# Substitutions in an antibody Fv modelled against a PadR family regulator

The target is a bacterial PadR family transcriptional regulator, with the sequence: MILVRKCSRQTLALLGALMEQPRTWQHGYELSKGTGLKSGTLYPILIRLSDQGLLDSRWKDAERPGRPPRHVYRLTGSGLALAREQVRVAAESGFGLRPIKAGER

The starting binder is an antibody Fv, with the sequence: VH: QITLKESGPTLVKPTQTLTLTCTFSGFSLSTSNVVVSWIRQPPGKALEWLASIWDDKSIGNNPSLKSRLTVTKDTSKNQVVLTMTNMDPVDTATYYCARTTGRFGPANGLAIWGQGTLVTVSS VL: DIQMTQSPSSLSTSVGDRVTITCRASQDIEALLAWYQQKPGKAPKLLIYAASILKSGVASRFSGSGSGTDFTFTISSLQPEDVATYFCQQAYTAVLTFGQGTKLEIK

Modelled complex:
């Protein structure tokens, strides 16, 4: 059982971006753009979520022929449940009300 | 603890097929979400990635060697097998298997390596 | 393929000196870069992943920084046991590539 505590603003932004389209596999680049997190901040959070079983990752073939596959991410079922709880908790306290994407809050 | 060990022939003649086995101890390929990679290093030269196999058995291969490489996973034996056809003296190298830590794949780095096995290709 | 170019190719310096090795990627690889140490006759040892995360059990004198195309590996105070070849490796794509290596020696 994972104890639910308020995430950092950065972690909450990333969870929000992942849960907006929970069945869509997203590239790190897309998550970086959507959250404003630079890769040096983004990847440590993604790695921690994966280590906790909250994030799935896989290789996805590039849409352009001849390009090598790139890594893509999405929340696990447990990860989605945690993300929803964290957004709820943040909304009640006012923390983490910053938008994940423009116009999507 | 977690160990990886390469096994197979140490001497191969040109044109022959090399088969190397990576045997895992301390974790199970059937229950772990890790990426296993094969890497080689010619004497005194840089490391060269050969192929990787994921938990869902999908495979990535070095494009320059793709036609020569086959990688398979046997979860019942806790093994990953590399087959490389049409060996040539330039393929002489130490061959390693390695794995990532956890399911995040290569971003975790190749944290655990076998000790390597030198394969010499000569007539 | 993403080319990884290390600089310098070899380095000879004194115990206690600060060592800096750079790695340049031929395209933006975000922060998906690892650093390895390899001693003669041994398998590579992972020191740093995700450009700056020190692997558990690795000495704190080792550090890494950078993102995009330019990356730096630093040994803050060189120790005798640090004599080795150091490699960077990108993990941005499924086609993994390594730098050509930097041989580090003590004067």
């Amino acid at each position: 059982m994972i104890l639910v505590r308020k995430c950092s603003r950065q972690t909450l932004a990333l969870l929000g971006a992942l849960m907006e389209q929970p069945r869509t596999w997203q590239h790190g680049y897309e998550l970086s753009k959507g959250t404003g997190l630079k890769s040096g901040t983004l990847y440590p959070i993604l790695i921690r979520l994966s280590d906790q079983g909250l994030l799935d990752s896989r290789w996805k073939d590039a849409e352009r022929p001849g390009r090598p596959p790139r890594h893509v991410y999405r929340l696990t079922g447990s990860g989605l449940a945690l993300a929803r709880e964290q957004v709820r908790v943040a909304a009640e306290s006012g923390f983490g009300l910053r938008p994940i994407k423009a116009g999507e809050r | 603890q977690i160990t990886l060990k390469e096994s197979g022939p140490t001497l191969v003649k040109p044109t022959q097929t090399l088969t190397l086995t990576c045997t895992f101890s301390g974790f199970s390929l059937s229950t772990s979400n890790v990426v296993v990679s094969w890497i080689r290093q010619p004497p005194g030269k840089a490391l060269e990635w050969l192929a990787s196999i994921w938990d869902d058995k999908s495979i990535g291969n070095n494009p320059s060697l793709k036609s020569r490489l086959t990688v398979t996973k046997d979860t019942s034996k806790n093994q990953v097998v590399l087959t490389m056809t049409n060996m040539d003296p330039v393929d002489t190298a130490t061959y390693y298997c390695a794995r990532t830590t956890g399911r995040f794949g290569p971003a975790n780095g190749l944290a655990i390596w076998g000790q390597g096995t030198l394969v010499t290709v000569s007539s | 393929d993403i080319q990884m170019t290390q600089s310098p190719s070899s380095l000879s310096t004194s115990v206690g000196d600060r060592v800096t090795i750079t790695c340049r990627a031929s395209q933006d690889i975000e922060a998906l870069l690892a650093w390895y140490q390899q001693k003669p006759g041994k398998a590579p040892k992972l020191l740093i992943y995700a450009a700056s995360i020190l692997k558990s059990g690795v000495a704190s004198r080792f550090s890494g920084s950078g993102s995009g195309t330019d990356f730096t590996f630093t040994i803050s105070s060189l120790q005798p046991e640090d004599v080795a070849t150091y490699f960077c490796q990108q993990a941005y794509t499924a086609v993994l590539t390594f730098g050509q290596g930097t041989k580090l020696e003590i004067k």

Numbering is sequential along each chain and follows no antibody scheme. Binder residues are labelled VH or VL, and unlabelled residues belong to the target.

The site combines a helical surface (Tyr29, Ser39, Tyr43, Pro44, Leu46, Ile47, Ser50, Asp51) with strand residues (Leu55 to Ser57, Trp59, Arg70, His71, Tyr73) and the loop residues Pro68 and Pro69. In the starting model, VH Phe104 of CDR-H3 lies between helix and strands, CDR-L1 meets Ser39 and Tyr43, and CDR-L3 runs along Pro68 to Arg70.

All structures and binding outcomes here are computational predictions, and none has been measured. Each mutant is made from and compared with the reference, the best design up to that point.

## VH A107P and VL Y92L

Together, VH A107P and VL Y92L are predicted to boost binding. VH Ala107 only grazes Ile47, whereas the proline rests against His71 and may also stiffen CDR-H3. In CDR-L3, the leucine gives up the tyrosine's hydrogen bond to Arg70 but still packs against it. Their contributions cannot be separated, and both pass into the new reference.

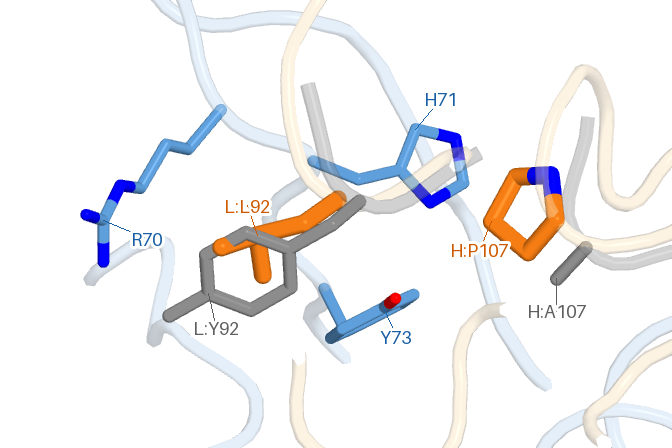
VL Y92L and VH A107P beside Arg70, His71 and Tyr73, with old side chains gray, new ones orange and target residues blue. Dashes in these pictures mark polar contacts in a single prediction; the text follows the consensus of the predictions, so the two can differ.

## VH K57R and VL A91S

The pair VH K57R and VL A91S is predicted to be tolerated, without a gain, so the reference stands. Neither lysine nor arginine at VH 57, in CDR-H2, makes lasting contact with the target, and VL 91 only brushes Trp59 as alanine or serine. Conservative changes at the margin probably have little to act on.

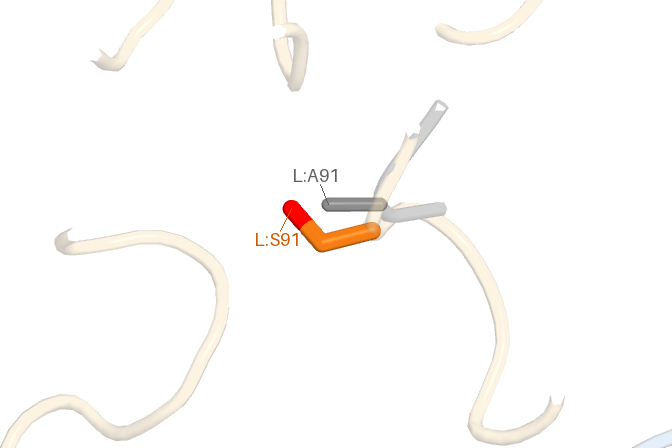
VL A91S, with no target residue near enough to be drawn.

## VH P107F and VL L32M

Combining VH P107F with VL L32M is predicted to be severely damaging. In the reference, VH Pro107 lies against His71 and VL Leu32 against Tyr43. The mutant cannot be placed reliably on the target, so crowding by the aromatic ring or a poorer fit of the flexible methionine remains conjecture.

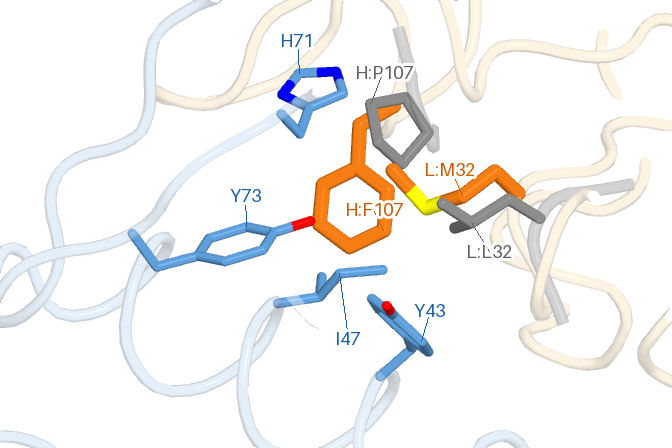
VH P107F and VL L32M with Tyr43, Ile47, His71 and Tyr73.

## VL E30Y

On its own, VL E30Y is predicted to diminish binding sharply. The glutamate, in CDR-L1, both hydrogen bonds to Tyr43 and packs against it, while the mutant yields no dependable model of the complex. A bulky, neutral ring presumably cannot reproduce the carboxylate's polar interaction in the same space.

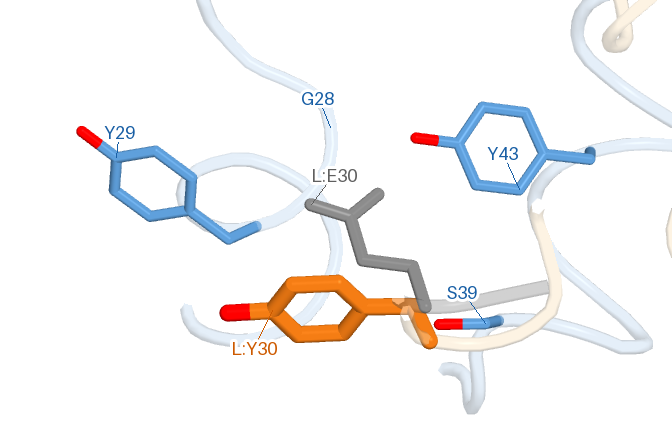
VL E30Y laid onto the earlier design's pose, near Gly28, Tyr29, Ser39 and Tyr43.

## VH F104L

VH F104L is predicted to leave binding about the same, and is not retained. Leucine keeps the phenylalanine's packing against Leu46, Ile47, Ser50 and Tyr73 but loses Tyr43. Its backbone still bonds to Ser57, and exchanges His71 for Ser50. An aliphatic side chain therefore seems sufficient for this largely hydrophobic patch.

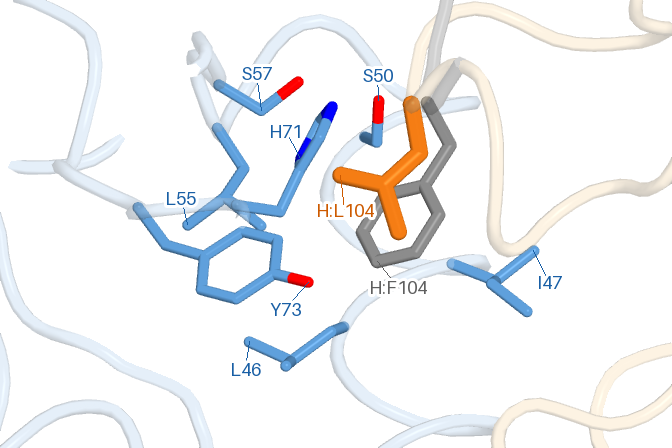
VH F104L among Leu46, Ile47, Ser50, Ser57, His71 and Tyr73.

## VH F104Y and VL A31T

The mutant carrying VH F104Y and VL A31T has diminished predicted binding. The tyrosine leaves the patch around Leu46 and Ile47, instead hydrogen bonding to Trp59 and His71 and leaning on the latter. VL Thr31 touches Ser39 as the alanine does. The cost of burying a hydroxyl could explain the shift, although the threonine may share in the loss.

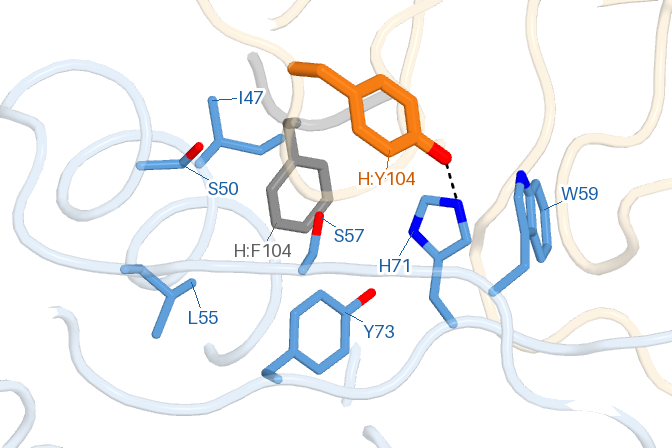
VH F104Y with Ile47, Ser50, Trp59, His71 and Tyr73.

## VH P107A and VL A94P

Introducing VH P107A alongside VL A94P is predicted to be damaging. The restored VH alanine scarcely reaches His71. VL Pro94 still packs against Trp59 and Pro69, but the main-chain hydrogen bond with Pro69 disappears, consistent with proline's lack of an amide hydrogen. VL Val95 also loses contact with Pro68. Either substitution could be responsible.

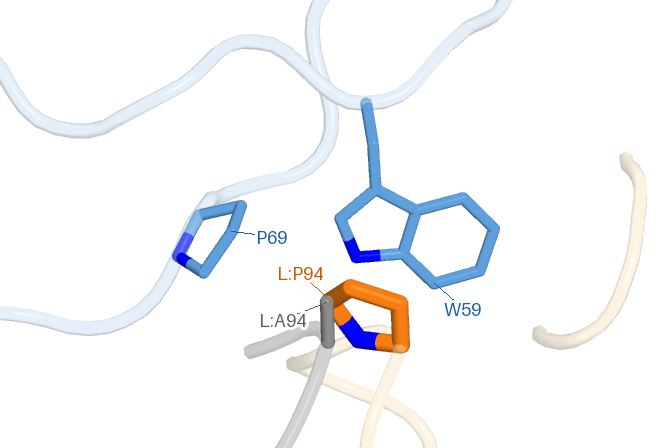
VL A94P beside Trp59 and Pro69.

## VH K57R and VH N108R

VH K57R with VH N108R is predicted to be advantageous, and both enter the reference. VH Asn108 merely skims Ile47, whereas the longer, positively charged arginine forms a salt bridge with Asp51. VH Arg57 again finds no stable partner, which makes VH Arg108 the likelier contributor, though it is not tested alone.

The contacts of CDR-H3 also rearrange. The backbone of VH Gly105 gains hydrogen bonds to Ser57 and His71, and VH Pro106 meets Tyr43. Meanwhile VH Phe104 leaves Leu46 and Ile47, and VH Arg103 loses its salt bridge to Asp56.

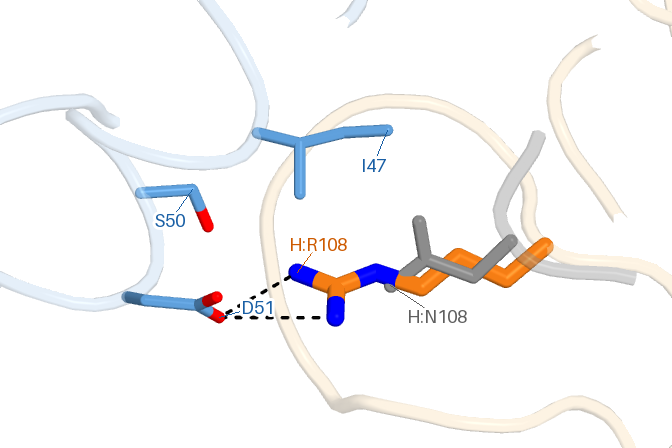
VH N108R with Ile47, Ser50 and Asp51.

## VL L92E

VL L92E is predicted to diminish binding greatly. The glutamate replaces leucine's packing against Arg70 with a salt bridge. Elsewhere, VL Glu30 gains a hydrogen bond to the Tyr29 backbone and VH Gly105 loses its bond to His71. These contacts do not explain so large a loss. Possibly the salt bridge fails to repay the cost of removing water from the new charge.

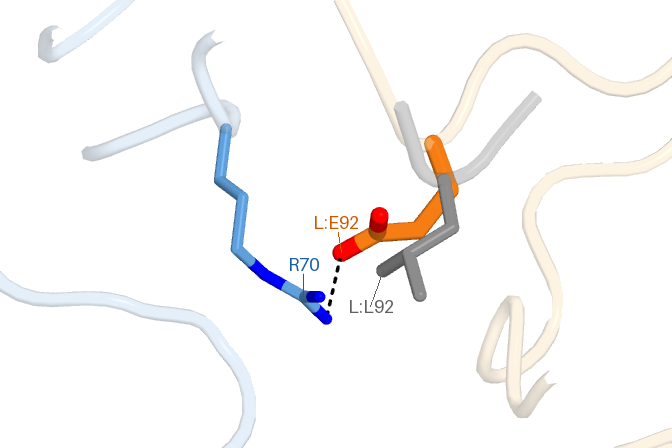
VL L92E beside Arg70.

## VH G105Q and VL E30L

Pairing VH G105Q with VL E30L is predicted to be highly damaging. In the reference, the backbone of VH Gly105 bonds to Ser50, Ser57 and His71, a close approach that may leave no room for a side chain. Leucine at VL 30 cannot supply the glutamate's hydrogen bond to Tyr43. The mutant's placement is too uncertain to check either explanation.

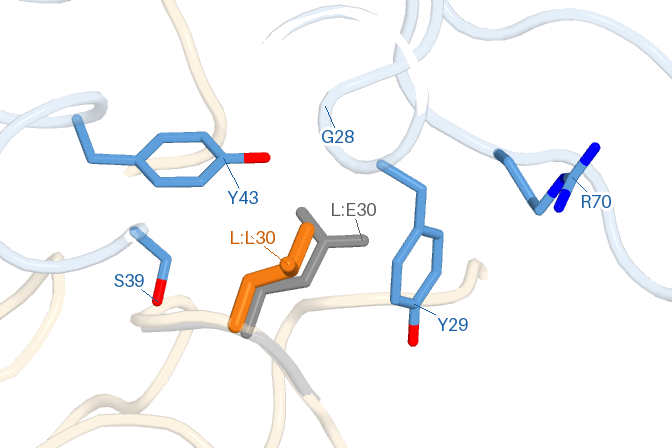
VL E30L with Gly28, Tyr29, Ser39, Tyr43 and Arg70.

## VH G105T and VL E30L

With VH G105T as the partner of VL E30L, predicted binding is again much diminished, and no trustworthy bound arrangement emerges. Threonine is smaller than glutamine, but its branched side chain restricts backbone shapes open to glycine. Because both mutants also remove VL Glu30 from Tyr43, neither isolates the role of the glycine.

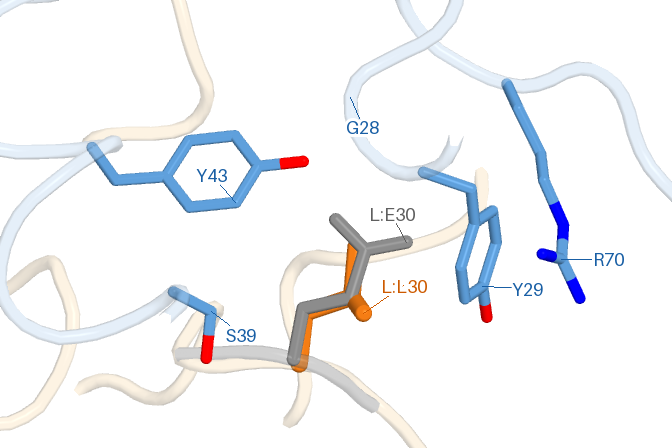
VL E30L near Gly28, Tyr29, Ser39, Tyr43 and Arg70.

## VH G105Y and VL A31L

VH G105Y together with VL A31L is predicted to be very damaging. Both enlarge small residues that sit directly against the target, the glycine at Ser50, Ser57 and His71, and the alanine at Ser39. Crowding at either position is plausible, but the new contacts cannot be modelled with confidence.

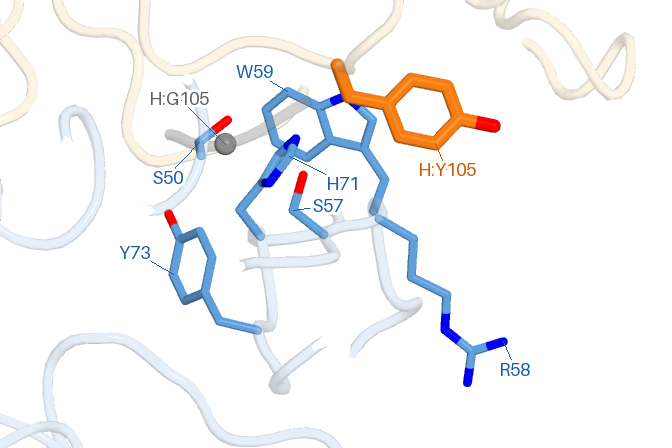
VH G105Y laid onto the earlier design's pose, with Ser50, Ser57, Arg58, Trp59, His71 and Tyr73.

## VH W54D

VH W54D is predicted to boost binding and joins the reference. The CDR-H2 tryptophan packs against the target's Trp59, whereas the aspartate hardly reaches it and VH Ile59 takes up contact with that ring. Removing the bulky side chain may allow a better fit around Trp59, since the contacts suggest no specific role for the new charge.

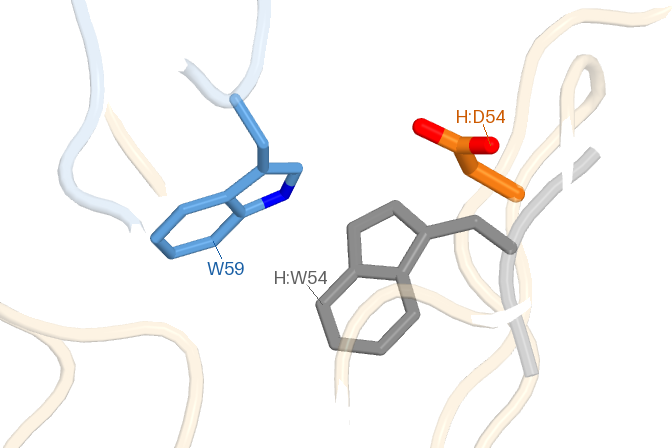
VH W54D beside the target's Trp59.

## VH P106N and VH P107F

The double substitution VH P106N and VH P107F is predicted to diminish binding severely. In the current reference, VH Pro106 covers Tyr43, Leu46, Ile47 and Tyr73, while VH Pro107 rests on Trp59 and His71. In the mutant, the asparagine only skirts the strands, the phenylalanine takes over much of the hydrophobic patch, and VH Gly105 loses its bond to Ser57. Covering the patch thus seems insufficient, and the loop shape set by the prolines may matter too.

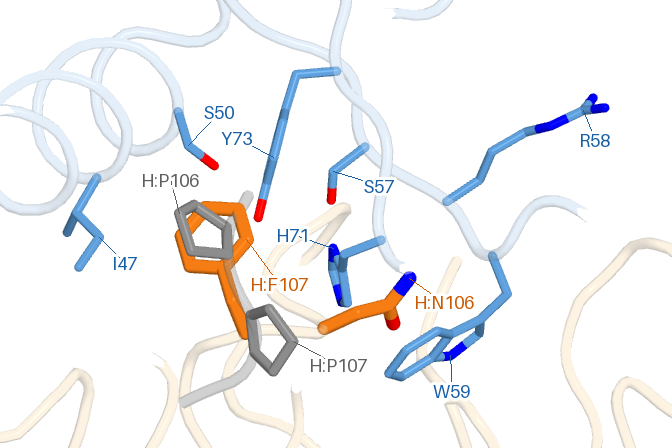
VH P106N and VH P107F with Ile47, Ser57, Trp59, His71 and Tyr73.

## VL T93S

VL T93S is predicted to be neutral, leaving the reference unchanged. Threonine packs against Pro68, while serine, lacking the methyl group, makes only glancing contacts nearby. Ser50 gains a hydrogen bond with the VH Gly105 backbone and loses that with VH Arg108. The methyl group appears dispensable.

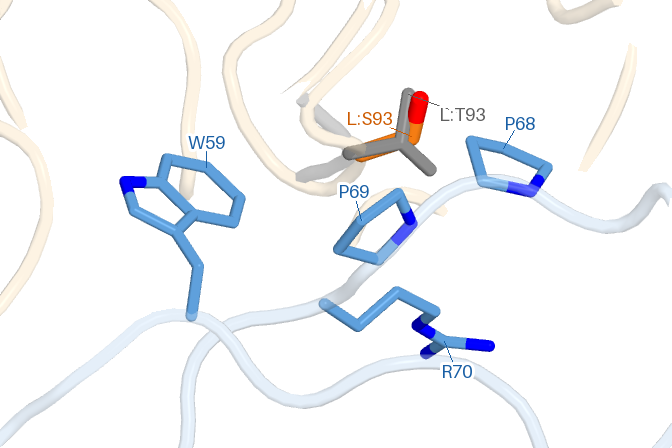
VL T93S with Trp59, Pro68, Pro69 and Arg70.

## The resulting design

The best design carries VH W54D, K57R, A107P and N108R with VL Y92L, and is predicted to bind far better than the starting Fv, through a confidently modelled interface.

Its sequence is: VH: QITLKESGPTLVKPTQTLTLTCTFSGFSLSTSNVVVSWIRQPPGKALEWLASIDDDRSIGNNPSLKSRLTVTKDTSKNQVVLTMTNMDPVDTATYYCARTTGRFGPPRGLAIWGQGTLVTVSS VL: DIQMTQSPSSLSTSVGDRVTITCRASQDIEALLAWYQQKPGKAPKLLIYAASILKSGVASRFSGSGSGTDFTFTISSLQPEDVATYFCQQALTAVLTFGQGTKLEIK

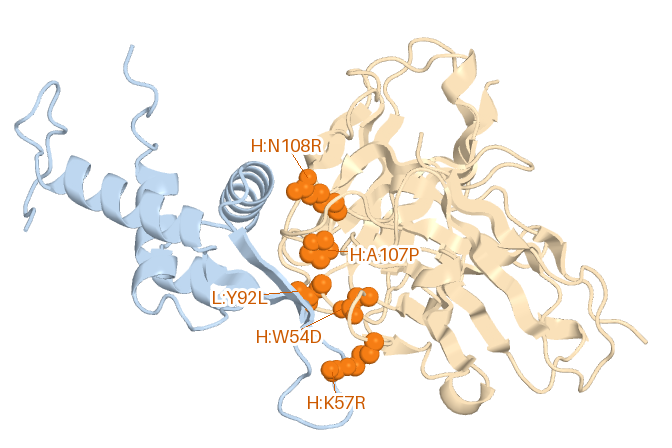
The whole final complex, with the target pale blue, the binder pale orange and side chains that differ from the start as orange spheres.

## What the target asks of a binder

The predictions favor a CDR-H3 with glycine at VH 105, bonded to Ser57, followed by prolines at VH 106, on the patch around Leu46 and Ile47, and VH 107, against Trp59 and His71. Arginine at VH 108 complements Asp51. VH 104 accepts phenylalanine or leucine, at least before the loop rearranges. In CDR-H2, aspartate is preferred to tryptophan at VH 54, with VH Ile59 meeting the target's Trp59.

On the light chain, they favor glutamate at VL 30, which in the final model engages Tyr29 and Tyr43 and forms a salt bridge with Arg70. They also favor leucine at VL 92 and an intact backbone bond from VL Ala94 to Pro69. Nonpolar contacts from VL Ala31, Leu32, Tyr49 and Ile53 cover the helical surface, while VL 93 accepts threonine or serine.

The clearest choices to avoid are tyrosine at VL 30 and glutamate at VL 92. Paired substitutions also argue, less directly, against a side chain at VH 105, replacement of the CDR-H3 prolines, tyrosine at VH 104 and proline at VL 94.